Scientist: The target is DNA damage-inducible protein I from Budviciaceae, and the sequence in hand may be just one domain of it.
Target sequence: MRVEITIDKRNQKQLPSDGLAVVENELQERLSKKYPGTGIRVRFSSATSISVTGGSKDQSAAVNKIVEQMFEESEEWMSN
The binder is a nanobody, numbered straight along its chain.
Starting binder: EVQLVESGGGLVQPGGSLRLSCAASDYTDSFLNVGWYRQAPGKGREFVAAILFLGVTRYADSVKGRFTISRDNSKNTVYLQMNSLRAEDTAVYYCAAKRLTPGSPYYWGQGTQVTVSS
What does the site on the target look like?

Colleague: It has a greasy centre and charged surroundings. The target's I5, I50, V67 and F71 offer nonpolar surface, with L15 and M78 further along. Around them sit the acids E68, E72 and E75 on one helix, R10, N11 and Q14 on another, and D8 on a strand. The starting binder reaches this surface with all three of its loops, CDR1, CDR2 and CDR3. Keep in mind that the structures and outcomes we discuss are all computed, and no measurement stands behind any of them.

Scientist: Trial 1 puts S30T + N33R into CDR1. Is the interaction with the target likely to be reinforced?

Colleague: Yes, likely reinforced, by a plain margin, so both mutations enter the running best. The binder's S30 only grazes the target's N11 and Q14, while T30 packs against R10 and N11. N33 has no steady partner, and R33 forms a salt bridge with the target's E72. A positive charge facing an acid is a plausible reason for the gain, but the two mutations come together, so neither can claim it alone. Elsewhere, the binder's F53 also picks up N11, and L100 picks up M78.

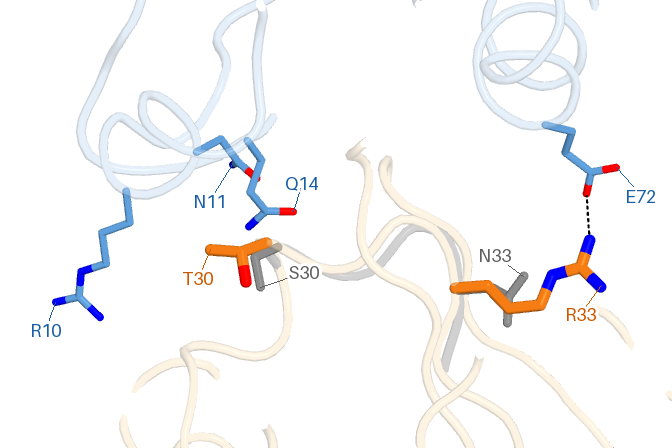
Close-up of S30T + N33R, old side chains gray, new ones orange, and the target's R10, N11, Q14 and E72 blue. Here and below, any dashes link polar atoms that lie close in one sampled model; some don't hold up in repeat predictions, and the text doesn't count them.

Scientist: Trial 2 moves to CDR3 with L100I + P102N. Would that disrupt binding to the target?

Colleague: Yes, binding is predicted to be disrupted, and the running best stays as it is. There, the binder's L100 packs on the target's L15 and M78, and P102 on M78 and S79. The model doesn't place the variant reliably, so its new contacts can't be read. One possible factor is that N102 puts a polar side chain where a nonpolar one met M78, though L100I may contribute too.

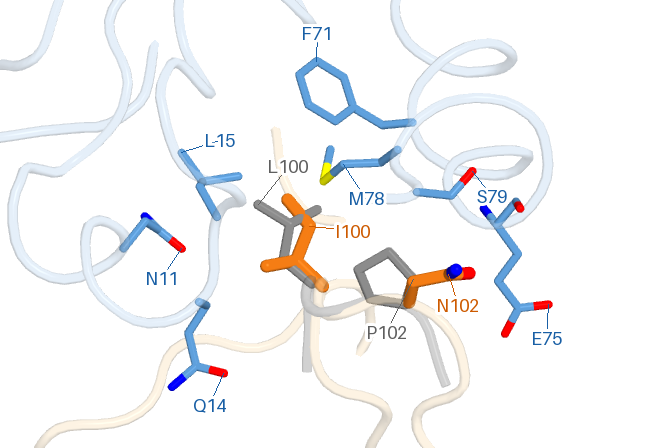
Close-up of L100I + P102N with the target's N11, Q14, L15, F71, E75, M78 and S79.

Scientist: Trial 3 keeps P102N but pairs it with S104W. True or false: this would boost the binder's affinity for the target?

Colleague: False; predicted affinity goes down, and the running best is unchanged. P102 again gives up its packing on the target's M78 and S79. S104 makes only marginal contact with E75, so the large W104 has no established pocket to fill. The variant's placement is again too uncertain to show where either new side chain goes. P102N now appears in two losing pairs, which is suggestive but doesn't isolate it.

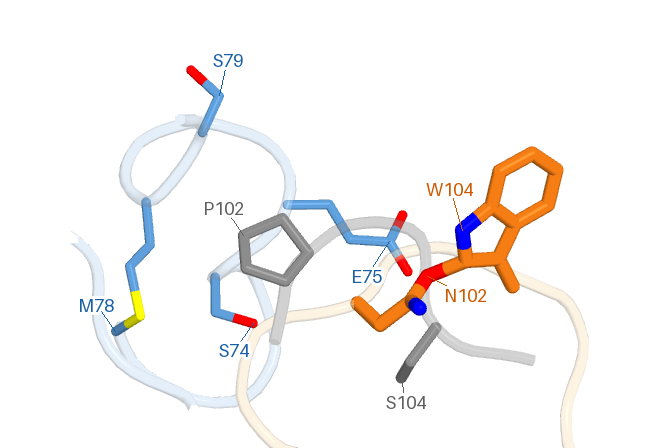
Close-up of P102N + S104W with the target's S74, E75, M78 and S79.

Scientist: Trial 4 combines Y27G in CDR1 with L100F in CDR3. Does it make the association less stable?

Colleague: Yes, the association is predicted to become less stable, so neither mutation is kept. Y27 packs on the target's R10, and glycine has no side chain to do that job. L100 packs on L15 and M78, where phenylalanine is still nonpolar but bulkier. The lost tyrosine contact may be part of the cost; without a dependable pose, F100's share stays unknown.

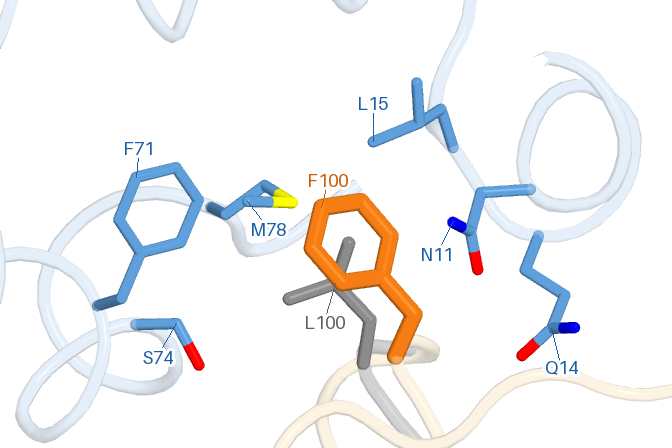
Close-up of L100F with the target's N11, Q14, L15, F71, S74 and M78.

Scientist: Trial 5 introduces two tyrosines, R33Y + L54Y. In which direction does affinity shift?

Colleague: Downward; affinity likely drops, and by a large amount. The running best keeps R33 and L54. R33 holds a salt bridge with the target's E72, which an uncharged tyrosine can't replace. L54 packs on V67 and F71, and tyrosine brings a polar hydroxyl to that nonpolar neighbourhood. Either change could hurt, and the variant has no trustworthy pose to separate them.

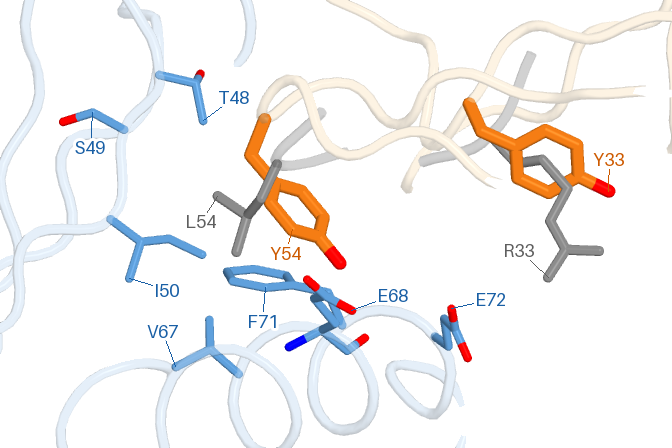
Close-up of R33Y + L54Y with the target's T48, S49, I50, V67, E68, F71 and E72.

Scientist: Trial 6 trims two leucines, L54V + L100V. What is the impact on binding strength?

Colleague: Predicted binding strength decreases, again by a large amount, and the running best stands. L54 covers the target's V67 and F71, while L100 covers L15 and M78. Valine is nonpolar too, but smaller, so a likely reason is thinner coverage at one or both places. The new contacts themselves can't be read with any confidence.

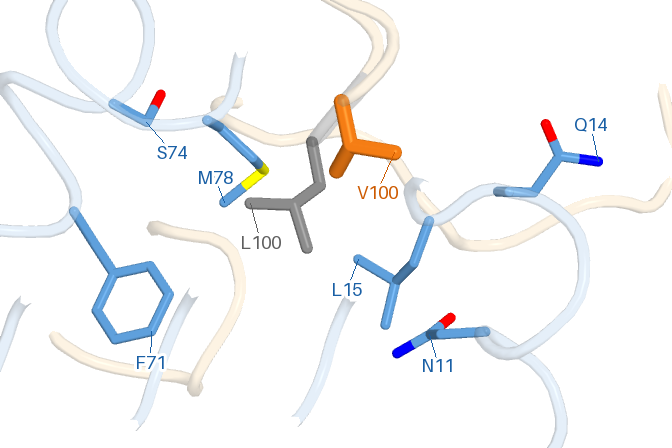
Close-up of L100V with the target's N11, Q14, L15, F71, S74 and M78.

Scientist: Trial 7 returns to CDR1 with Y27D + T30H. Is the interaction likely to be reinforced?

Colleague: No, likely undermined, so the running best keeps Y27 and T30. D27 finds no steady partner, although Y27 packs on the target's R10 and an acid there might have looked attractive. T30 packs on R10 and N11, whereas H30 shifts to D8 and T48. The weaker hold on R10 is a reasonable suspect, but the pair can't be split.

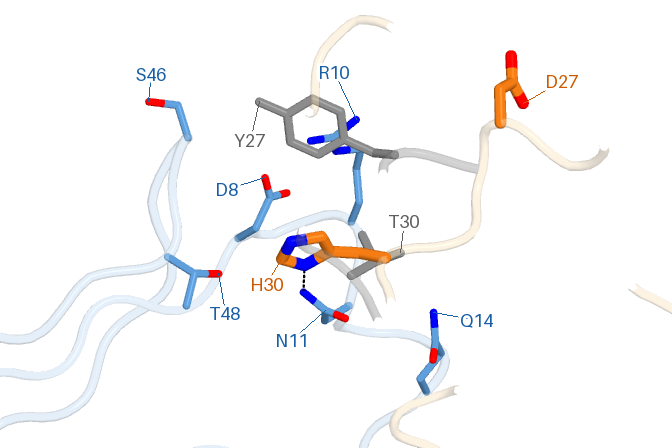
Close-up of Y27D + T30H with the target's D8, R10, N11, Q14, S46 and T48.

Scientist: Trial 8 is a single mutation in the framework just past CDR2's tip, R58K. Would it disrupt binding?

Colleague: No, predicted binding looks undisturbed. The result is level, so the running best keeps R58. Arginine and lysine both form a salt bridge with the target's E68. The likely lesson is that the positive charge matters here more than which of the two side chains carries it.

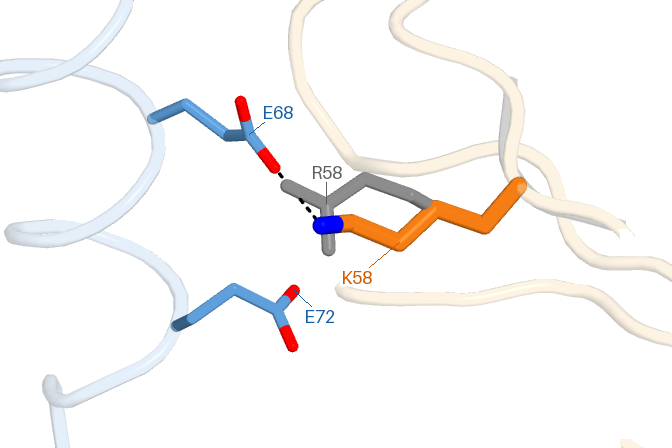
Close-up of R58K with the target's E68 and E72.

Scientist: Trial 9 tries R33N + R99Y. True or false: it would boost affinity for the target?

Colleague: False; predicted affinity goes down, and the running best doesn't change. N33 has no steady contact, so the salt bridge from R33 to the target's E72 disappears. In CDR3, R99 only brushes Q14, while Y99 packs on it. That added contact evidently doesn't make up the difference, and losing the charge pair with E72 is the likelier cost.

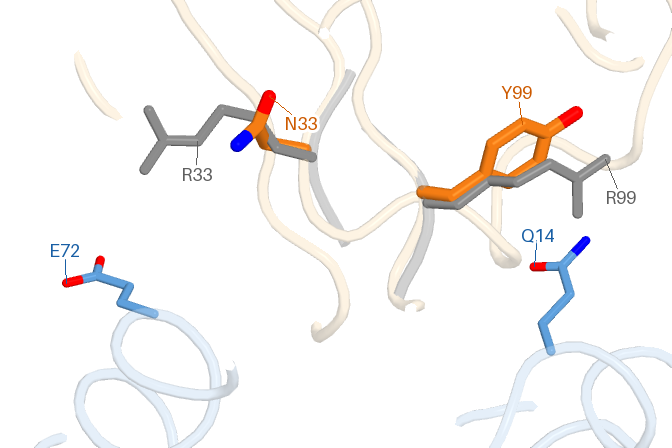
Close-up of R33N + R99Y with the target's Q14 and E72.

Scientist: Trial 10 joins Y27E in CDR1 to F53V in CDR2. Does the association become less stable?

Colleague: Yes, it is predicted to become much less stable, and both mutations are dropped. Y27 packs on the target's R10. F53 packs on N11, T48 and F71, a spread that a small valine would struggle to cover. That may explain part of the fall, but the variant's pose is unreliable, and E27's role can't be told apart.

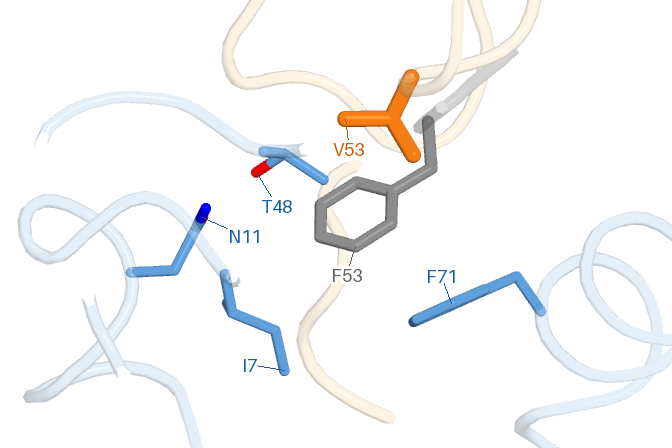
Close-up of F53V with the target's I7, N11, T48 and F71.

Scientist: Trial 11 changes neighbours in CDR2, F53L + L54F. Which way does affinity move?

Colleague: Upward; affinity likely rises, and by a large amount. Both mutations join the running best. L53 still packs on the target's T48 and F71, giving up only N11. F54 extends L54's contact with V67 and F71 to I5, T48, S49 and I50 as well. A large, nonpolar aromatic ring suits this greasy patch, which probably accounts for much of the gain, though the pair is untested apart. Also, T30's backbone now hydrogen-bonds to N11, and K98 packs on E75.

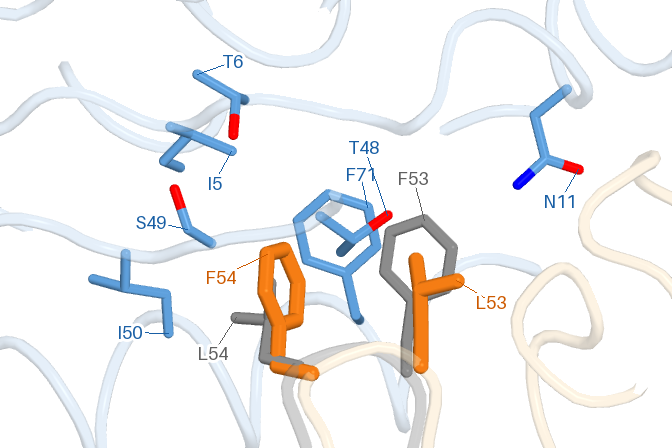
Close-up of F53L + L54F with the target's I5, T6, N11, T48, S49, I50 and F71.

Scientist: Trial 12 then tests R33Q + F54Y. What happens to binding strength?

Colleague: Predicted binding strength decreases, so R33 and F54 stay. Y54 keeps most of F54's packing but loses the target's I5, and its side chain gains a hydrogen bond to the backbone of T6. R33 makes only marginal contact with E72 in this running best, and Q33 makes none that lasts. The added polar group in a nonpolar patch and the lost positive charge are both candidates. T30 also packs on D8, without rescuing the result.

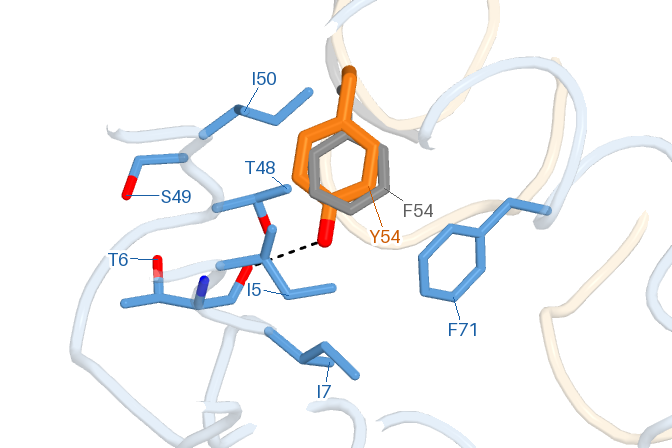
Close-up of F54Y with the target's I5, T6, I7, T48, S49, I50 and F71.

Scientist: Trial 13 is V56G, alone, in CDR2. Is the interaction likely to be reinforced?

Colleague: Yes, likely reinforced, a plain gain that belongs to this one mutation, and G56 enters the running best. V56 rests its nonpolar side chain on the target's E68. G56 has no side chain to offer, but its backbone hydrogen-bonds to E68. A polar contact probably suits that acid better than a greasy one.

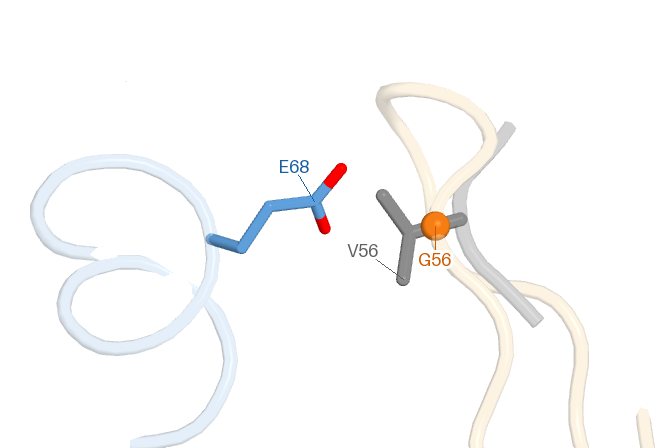
Close-up of V56G with the target's E68.

Scientist: Trial 14 goes back to CDR3 with L100V + P102L. Would it disrupt binding?

Colleague: Yes, binding is predicted to be badly disrupted, and the running best holds. L100 packs on the target's N11, L15, F71 and M78; V100 keeps only N11 and L15. L102 leaves M78 and S79 for E75. K98's packing on E75 and T101's backbone-to-backbone hydrogen bond with Q14 go as well. The smaller valine likely covers too little, but P102L shares the blame in an unknown proportion.

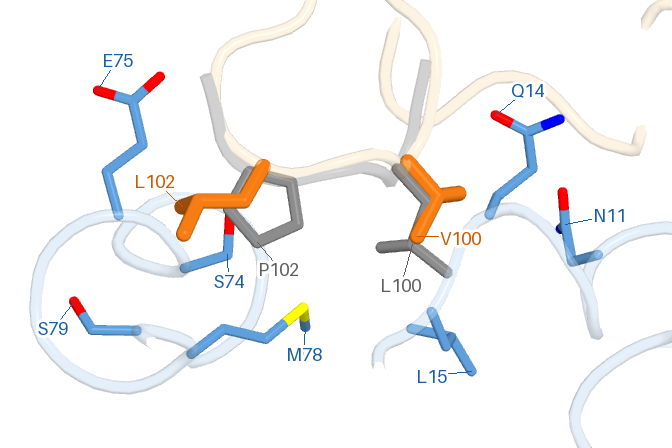
Close-up of L100V + P102L with the target's N11, Q14, L15, S74, E75, M78 and S79.

Scientist: Trial 15 puts in two alanines, F54A + S104A. True or false: affinity would go up?

Colleague: False; predicted affinity goes down by a large amount, leaving the running best intact. A54 touches only the target's I50, where F54 packs on I5, T48, S49, I50, V67 and F71. Position 104 makes the same marginal contact with E75 before and after. The contacts therefore point to the missing aromatic bulk, though the pair isn't separated. G56's backbone bond to E68 and L100's packing on F71 are lost too.

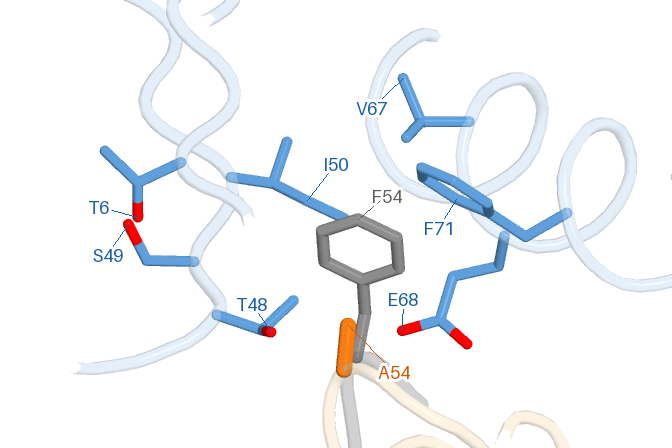
Close-up of F54A with the target's T6, T48, S49, I50, V67, E68 and F71.

Scientist: Trial 16 pairs Y27S with L100I. Does it make the association less stable?

Colleague: Yes, the predicted association becomes less stable, and the running best is kept. The direct contacts don't explain this well. S27 hydrogen-bonds to the target's R10 in place of Y27's packing, and I100 keeps all of L100's partners while adding Q14. The visible losses lie nearby: T30's backbone bond to N11, and T101's packing and backbone-to-backbone bond with Q14. Which mutation causes them is unclear.

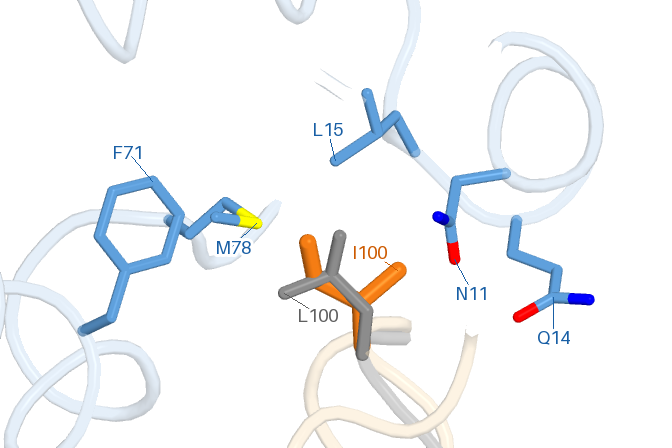
Close-up of L100I with the target's N11, Q14, L15, F71 and M78.

Scientist: Trial 17 is L52Y + P102H. Which way does affinity shift?

Colleague: Downward; affinity likely drops by a large amount, and the running best stays put. L52 packs on the target's E72, and P102 on M78 and S79. The variant has no dependable pose, so the contacts can't say which replacement does the harm. Histidine is more polar than proline, which may suit M78 less well.

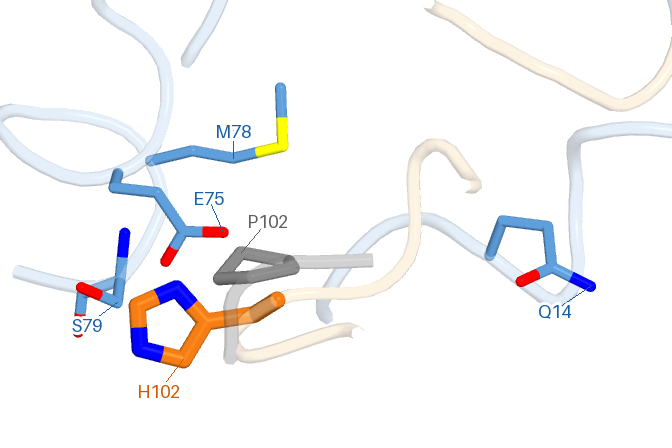
Close-up of P102H with the target's Q14, E75, M78 and S79, the variant laid onto the earlier design's pose.

Scientist: So which design stands as the overall best?

Colleague: The one from trial 13, which carries S30T, N33R, F53L, L54F and V56G. It is predicted to bind far better than the starting binder, though whether it really binds is unknown.
Final binder: EVQLVESGGGLVQPGGSLRLSCAASDYTDTFLRVGWYRQAPGKGREFVAAILLFGGTRYADSVKGRFTISRDNSKNTVYLQMNSLRAEDTAVYYCAAKRLTPGSPYYWGQGTQVTVSS

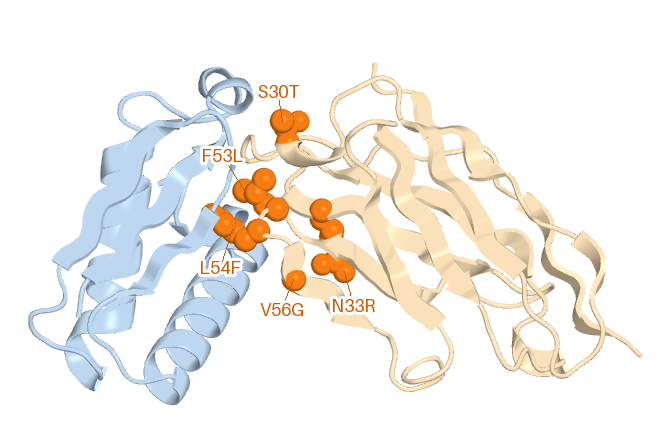
The whole final complex, target pale blue and binder pale orange, with the side chains that differ from the start as orange spheres.

Scientist: What does this target want from a binder, then?

Colleague: The predictions favor a large, nonpolar aromatic at position 54, set against the target's I5, I50, V67 and F71. Tyrosine, valine and alanine there all sit in losing pairs. Beside it, L53 serves well in the best design, while valine appears in a large loss.

At position 100, leucine covers L15, F71 and M78. Valine looks too small, and isoleucine and phenylalanine also come out worse, always with a partner mutation. Proline at 102 is worth keeping against M78 and S79, since asparagine, leucine and histidine all appear in losing pairs.

The acidic helix favors positive charge: R33 near E72, K98 near E75, and arginine or lysine at 58, the one swap shown alone to be neutral. Glycine at 56, also tested alone, lets the backbone reach E68. Keep Y27 on R10, as glycine, aspartate, glutamate and serine all accompany losses, and keep T30 beside R10 and N11.

What to avoid is shrinking or adding polarity to the side chains over the greasy centre, and giving up positive charge facing the acids. Most of these mutations were paired, so the individual blame remains provisional.